Substitutions in a nanobody designed against a Haladaptatus VOC family protein

The target is a VOC family protein from an unclassified Haladaptatus, or possibly one domain of it.

Target sequence: MIERLAFVTVYVEDQDDALDFYTNTLGFVPREDTEVAPGVRWVTVTPWAQTEVAIALEKPHDEFHGPETAARMRAQIGNATPWAYVVHDCRGTIEQLAEGNVTIRQQPAERLFGLEAVIEDLYGNPLVLVEPDEDEAE

Starting nanobody, numbered sequentially along the chain, as is the target: QVQLQESGGGLVQAGGSLRLSCAASGYSLSKLGMGWYRQAPGKEREFVAAISLLGIPGYADSVKGRFTISRDNAKNTVYLQMNSLKPEDTAVYYCAANDGRENREMYWGQGTQVTVSS

Computed backbone of the complex, before any changes:
Amino acid sequence: MIERLAFVTVYVEDQDDALDFYTNTLGFVPREDTEVAPGVRWVTVTPWAQTEVAIALEKPHDEFHGPETAARMRAQIGNATPWAYVVHDCRGTIEQLAEGNVTIRQQPAERLFGLEAVIEDLYGNPLVLVEPDEDEAE
Amino acid sequence: QVQLQESGGGLVQAGGSLRLSCAASGYSLSKLGMGWYRQAPGKEREFVAAISLLGIPGYADSVKGRFTISRDNAKNTVYLQMNSLKPEDTAVYYCAANDGRENREMYWGQGTQVTVSS
């Protein structure tokens, strides 16, 4: 029986560049950075508040993953499935990210559940930012 | 190597306020994500607040609206303004920092005690 989600993967070209962007620009926390084979690193980040589900910043390696699998992984760089992340203040967050030269794919827009925006990471992978509507009194 | 020193802890009555400071040395704060965690006796360390390099704050639900994190890169210091304090805020508060490019683990301060009496 499946019990829980352990991590999701974002494929990257350079794990140091990706780690810098995800932590220093987006505000994630570095968790793991372990060499699991010669030249192959397992690199993860999480939000500050959530440690049970990590984002793995995974670099494709021909010898480790096999050439065909590594090619499919590289094809996903910039084309990842968007994950949704809760933010405290969507409009303020987008303003600061834009000043930090982060590409804003969708400005904050009202949805049934609250505010939603979409940004891109350093490779063009989308991230959905959500501020839940907790003021339901009208 | 980054060194973090917390200050501003102490004893305060419920409903009161404290301001915690975290001074960083050995590295520029402008290159670090900064945050605060706390640990009450017999409990796991829990997230309180963080602020990104771009000045974007985030808060645990239990402190939203009461606590404010800020950073002053010129002074190499991060602040946690804690208002409307409750007895359940009693804990050791730890400053934390990360350098997403070079460090696999977070840097931690030694902690400062905050005690909120009823």

All structures and effects described here come from computational prediction of the complex, and none has been measured.

1. The first mutant is Gly33→Asn, in CDR1 of the starting nanobody, our initial baseline. The glycine only grazes Trp48 of the target. For this substitution, the model expects binding to rise. The asparagine forms a hydrogen bond to the backbone of target Thr23, while nanobody Arg104 stops packing against target Asp33. A short amide side chain can reach a main-chain polar group that glycine cannot, and this probably accounts for the gain. The mutant becomes the baseline.

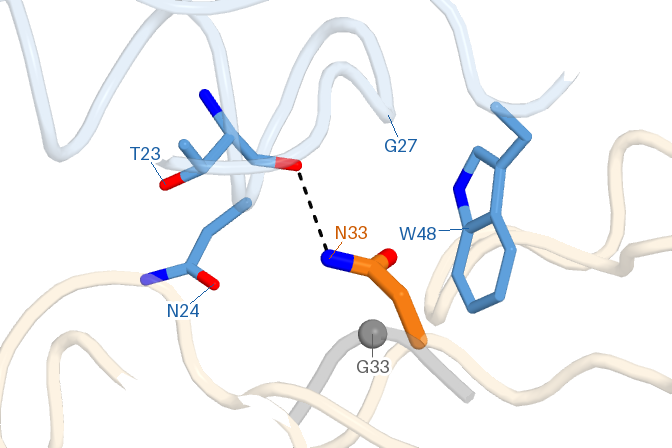
Gly33→Asn beside target Thr23, Asn24, Gly27 and Trp48, with the old side chain in gray, the new one in orange and the target's residues in blue. The close-ups each come from a single predicted structure, whose polar contacts are dashed; only those that persist from model to model count as bonds in the text.

2. Gly100→Leu alters a CDR3 glycine that lies in light contact with target Leu19, Thr23, Asn24 and Pro30. Following this substitution, the target is predicted to be bound far more weakly than by the baseline. The mutant cannot be placed on the target with confidence, so its contacts are unknown. The loop may pass too close to the target to admit a leucine, or it may need the backbone freedom of glycine. Gly100 is retained.

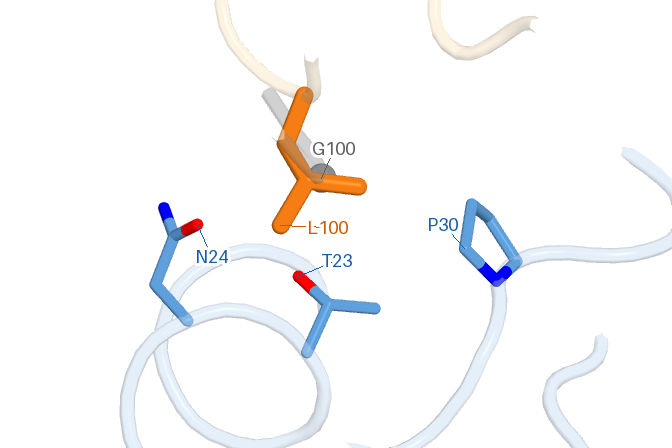
Gly100→Leu with target Thr23, Asn24 and Pro30.

3. Gly100→Thr places a smaller, polar side chain at the same position, where the glycine brushes target Leu19, Thr23, Asn24 and Pro30. This variant is predicted to be affinity-lowering. The threonine packs against Leu19, Thr23 and Pro30 and hydrogen-bonds to Thr23, contacts that look useful and do not explain the loss. Their benefit may be outweighed by the cost of fitting a side chain into this part of the loop. The baseline is unchanged.

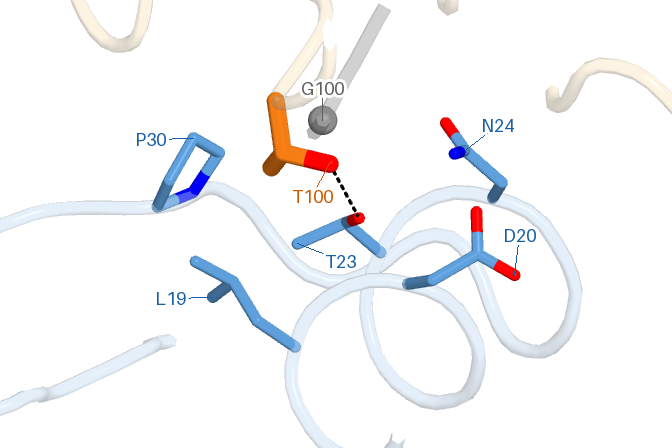
Gly100→Thr with target Leu19, Asp20, Thr23, Asn24 and Pro30.

4. Leu54→Tyr changes a CDR2 residue that rests against Thr25, in a helix of the target. Our calculations indicate that the substitution strongly disfavors complex formation. No reliable binding geometry emerges. Tyrosine is longer and more rigid than leucine, and its ring plausibly fits poorly in the space beside Thr25. The leucine stays.

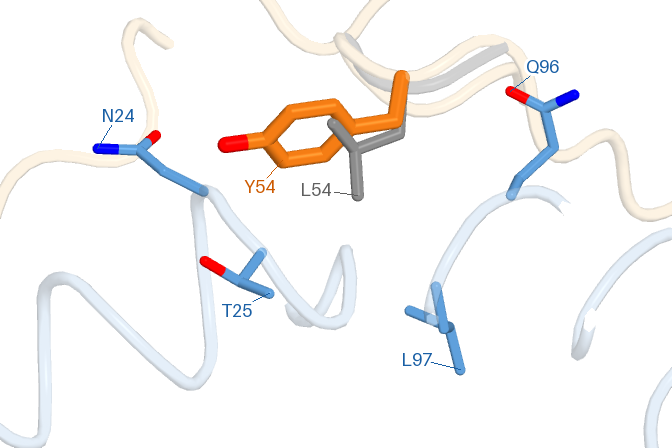
Leu54→Tyr, laid onto the earlier design's pose, with target Asn24, Thr25, Gln96 and Leu97.

5. Arg104→Leu replaces a CDR3 arginine that forms salt bridges with target Asp16 and Asp33, packs against Leu19 and lies near the like charge of Arg41. The model expects binding to hold. The leucine lies along target Pro30, Arg31, Glu32 and Asp33, and nanobody Arg101 now packs against Leu19. New packing and relief from charge repulsion appear to offset the lost salt bridges, a reminder that an ion pair's value depends on its surroundings. With no clear advantage to the mutant, Arg104 is kept.

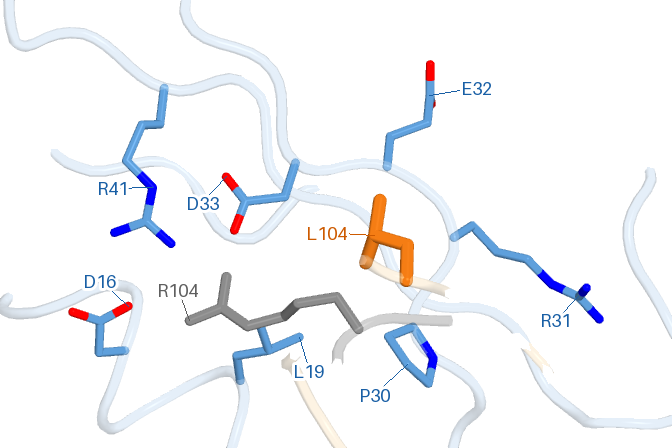
Arg104→Leu with target Asp16, Leu19, Pro30, Arg31, Glu32, Asp33 and Arg41.

6. Leu53→Ile exchanges one isomer for another at a CDR2 position that packs against target Asn24. Following this substitution, the target is predicted to be bound better than by the baseline. The isoleucine meets the same Asn24, so the contacts alone do not account for the improvement. Branching at the β-carbon, next to the backbone, may give a closer fit or a steadier loop. Ile53 joins Asn33 in the baseline.

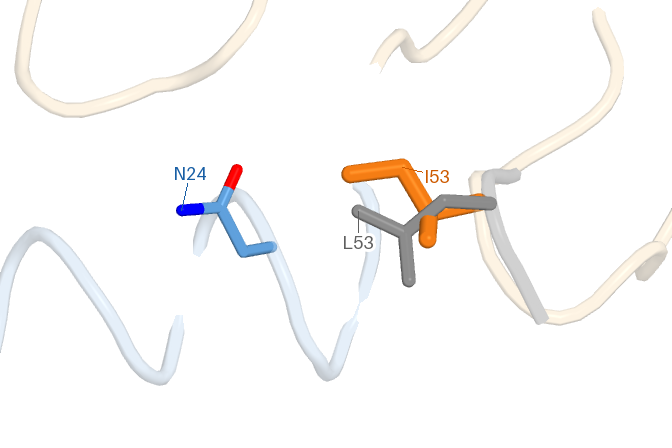
Leu53→Ile with target Asn24.

7. Ser52→Tyr enlarges the neighboring CDR2 residue, which makes only slight contact with Gly27 in a loop of the target. The variant is predicted to be strongly affinity-lowering. The model finds no dependable arrangement of the two proteins. A lightly touching residue does not necessarily have empty space beside it, and the serine probably sits where an aromatic ring cannot be accommodated. The substitution is discarded.

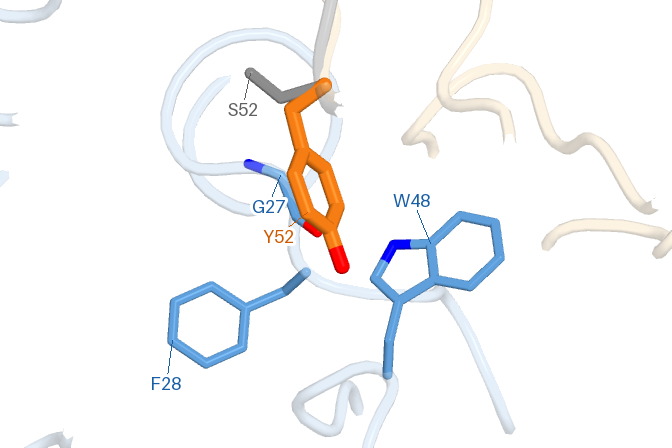
Ser52→Tyr, laid onto the earlier design's pose, with target Gly27, Phe28 and Trp48.

8. Leu54→Ile makes the isomer exchange at nanobody position 54, where the leucine now packs against both Thr25 and Leu97 of the target. Our calculations indicate that it greatly disfavors complex formation. The mutant has no confidently modelled position on the target. Because size and hydrophobicity are essentially unchanged, shape is the likely cause: leucine branches one carbon farther from the backbone, which may let it reach between the two target helices. An exchange that helps at one position need not help at the next, and Leu54 remains.

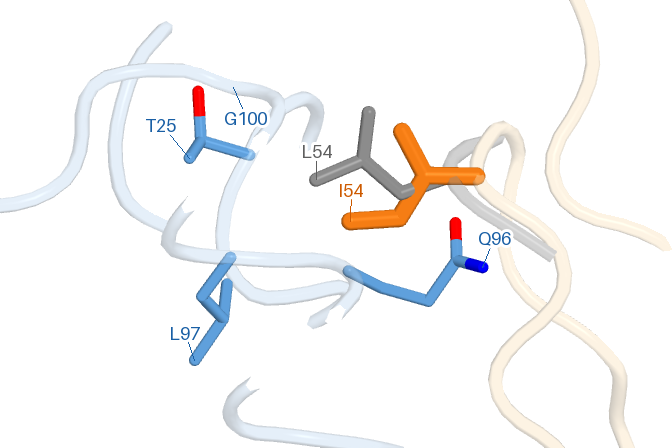
Leu54→Ile with target Thr25, Gln96, Leu97 and Gly100.

9. Gly100→Gln introduces a long, flexible, polar side chain in CDR3, where the glycine just reaches target Thr23, Asn24 and Pro30. For this mutant, the model expects binding to fall. The glutamine packs against Thr23 and Pro30, but as with threonine, added contact brings no net benefit. Hydrophobic, small polar and long polar replacements all fare worse, which suggests that the absence of a side chain is what suits this position. The baseline keeps its glycine.

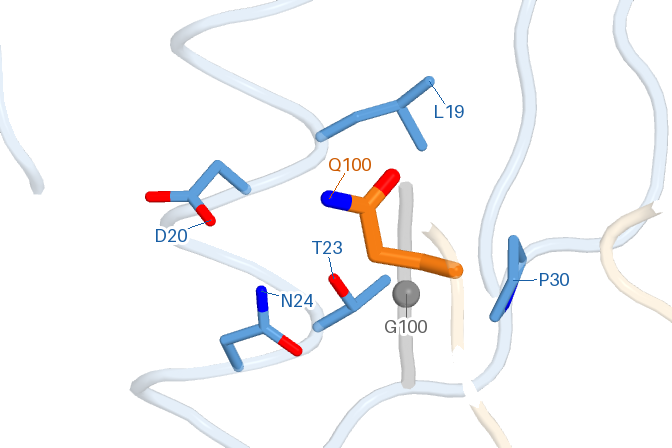
Gly100→Gln with target Leu19, Asp20, Thr23, Asn24 and Pro30.

10. Asp99→Asn removes a negative charge from CDR3 with little change in shape. The aspartate takes part in a backbone hydrogen bond with target Asn24. Following the substitution, the target is expected to be bound more tightly than by the baseline. The asparagine only skims Thr23 and Asn24, the hydrogen bond is gone, and nanobody Arg101 no longer packs against target Asp20. These losses do not explain a gain. One possibility is that a neutral amide is more easily tolerated than a carboxylate near a helix bearing acidic residues such as Asp20. Asn99 is carried forward with Asn33 and Ile53.

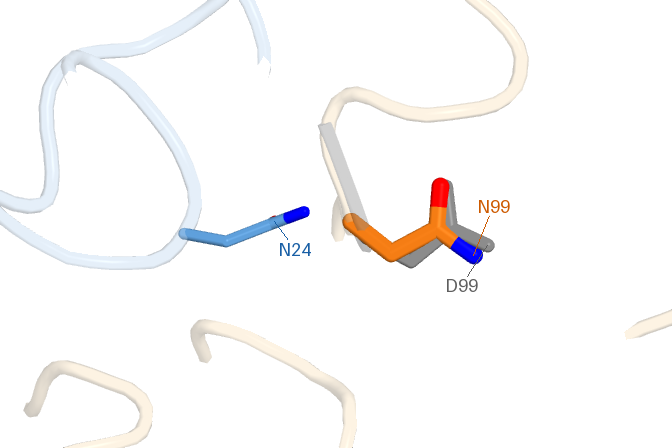
Asp99→Asn with target Asn24.

11. Pro57→Leu replaces a CDR2 proline that has marginal contact with target His88. This variant is predicted to be affinity-preserving. The leucine touches His88 just as lightly. Elsewhere, nanobody Asn33 and Asn99 gain hydrogen bonds to target Asn24, and Arg101 regains its packing against Asp20, without a clear overall effect. Position 57 seems to lie at the edge of the interface, where this change of side chain matters little. Pro57 is retained.

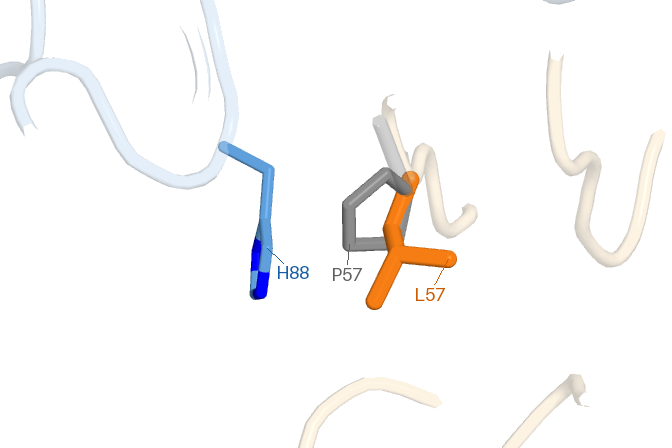
Pro57→Leu with target His88.

12. Leu54→Asn substitutes a polar residue of similar branching for the CDR2 leucine, which in the present baseline packs against target Thr25, Leu97 and Gly100. Our calculations indicate that this strongly disfavors complex formation. The asparagine makes only glancing contact with Asn24, Thr25 and Gln96. A leucine-like outline is apparently insufficient without the nonpolar surface needed to lie against Leu97. The baseline stands.

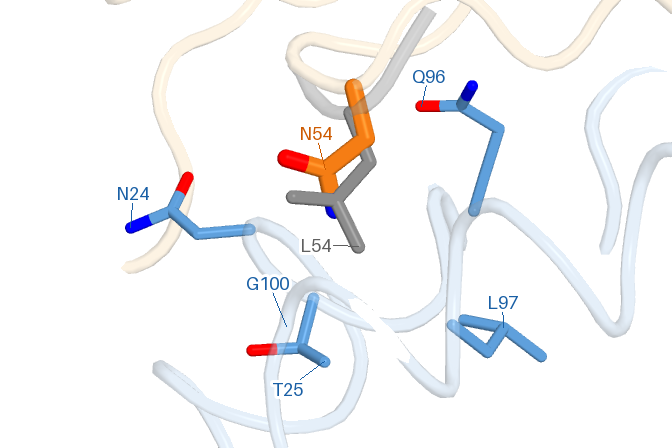
Leu54→Asn with target Asn24, Thr25, Gln96, Leu97 and Gly100.

13. Ile53→Met puts an unbranched, flexible side chain in place of the CDR2 isoleucine that packs against target Asn24. The model expects binding to fall. Methionine still packs against Asn24, but the adjacent nanobody Leu54 loses its hold on target Leu97 and Gly100. Position 53 may therefore act partly by positioning its neighbor, which would also fit the advantage of isoleucine over leucine. Ile53 is kept.

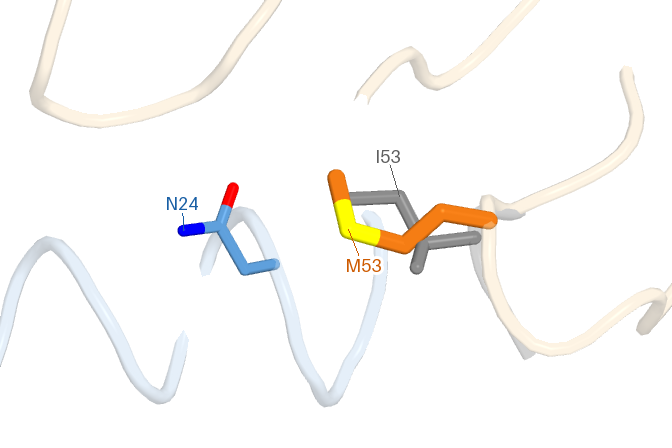
Ile53→Met with target Asn24.

14. Leu54→Val shortens the CDR2 side chain that lies against target Thr25, Leu97 and Gly100 while keeping it hydrophobic. Following this substitution, the target is predicted to be bound much less well than by the baseline. Valine merely brushes Thr25 and Gln96, and a new hydrogen bond from nanobody Asn99 to target Asn24 does not compensate. Taken with tyrosine, isoleucine and asparagine, the result suggests that this site needs the reach, branching and nonpolar character of leucine together. Leu54 remains in the baseline.

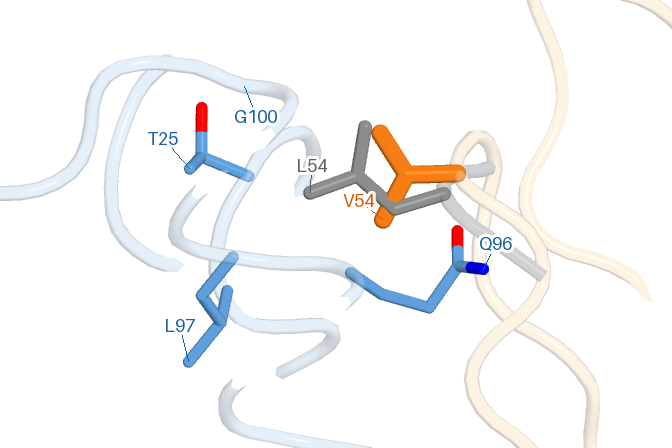
Leu54→Val with target Thr25, Gln96, Leu97 and Gly100.

15. Asn33→Gly restores the original CDR1 residue. In the baseline, the asparagine hydrogen-bonds to the backbone of target Thr23 and packs against Trp48. The variant is predicted to be strongly affinity-lowering. Glycine loses the hydrogen bond and keeps only a faint contact with Trp48. Nanobody Arg101 gains a salt bridge to target Asp17 and packing against Asp20, but these do not make up the difference. The reversal isolates the contribution of Asn33, which probably ties the Thr23 helix and the Trp48 loop to a single point on the nanobody. Asn33 is retained.

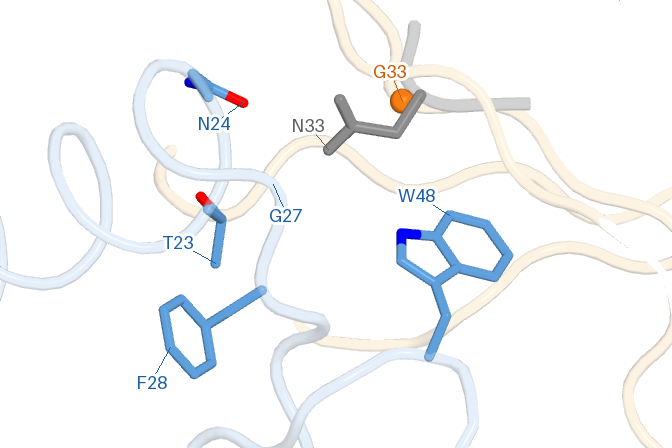
Asn33→Gly with target Thr23, Asn24, Gly27, Phe28 and Trp48.

The best design overall is Gly33→Asn/Leu53→Ile/Asp99→Asn. It is predicted to bind far better than the starting nanobody, although its modelled interface carries only moderate confidence.

Final sequence: QVQLQESGGGLVQAGGSLRLSCAASGYSLSKLNMGWYRQAPGKEREFVAAISILGIPGYADSVKGRFTISRDNAKNTVYLQMNSLKPEDTAVYYCAANNGRENREMYWGQGTQVTVSS

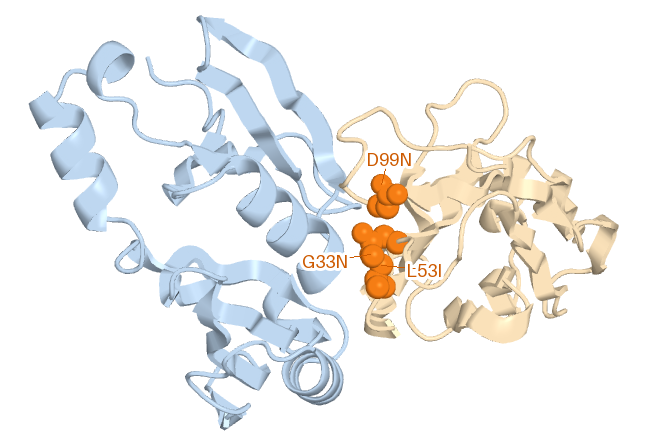
The whole final complex, with the target in pale blue, the nanobody in pale orange and the side chains that differ from the start as orange spheres.

Against this target, the predictions favor a binder that surrounds Trp48 with aromatic and nonpolar groups. Nanobody Tyr37, Phe47, Ala50 and Met106 all pack against it, and Tyr37 also hydrogen-bonds to its backbone. Nanobody Ile56 covers target Thr93, Gln96 and Leu97, Tyr59 meets His88, Asn98 meets Pro30, and Asn103 packs against Leu19 and hydrogen-bonds to Asp33. None of these binder positions is varied here, so their importance is inferred from the model alone.

Among the binder positions tested, the predictions favor asparagine at 33 to engage the backbone of target Thr23, leucine at 54 to pack against target Thr25, Leu97 and Gly100, and β-branched isoleucine at 53 against target Asn24. They prefer a neutral amide to aspartate at binder position 99 and glycine at 100, while 57 and 104 each tolerate leucine. The changes to avoid are a bulky ring at 52, an added side chain at 100, methionine at 53, loss of the asparagine at 33, and even a conservative replacement of Leu54.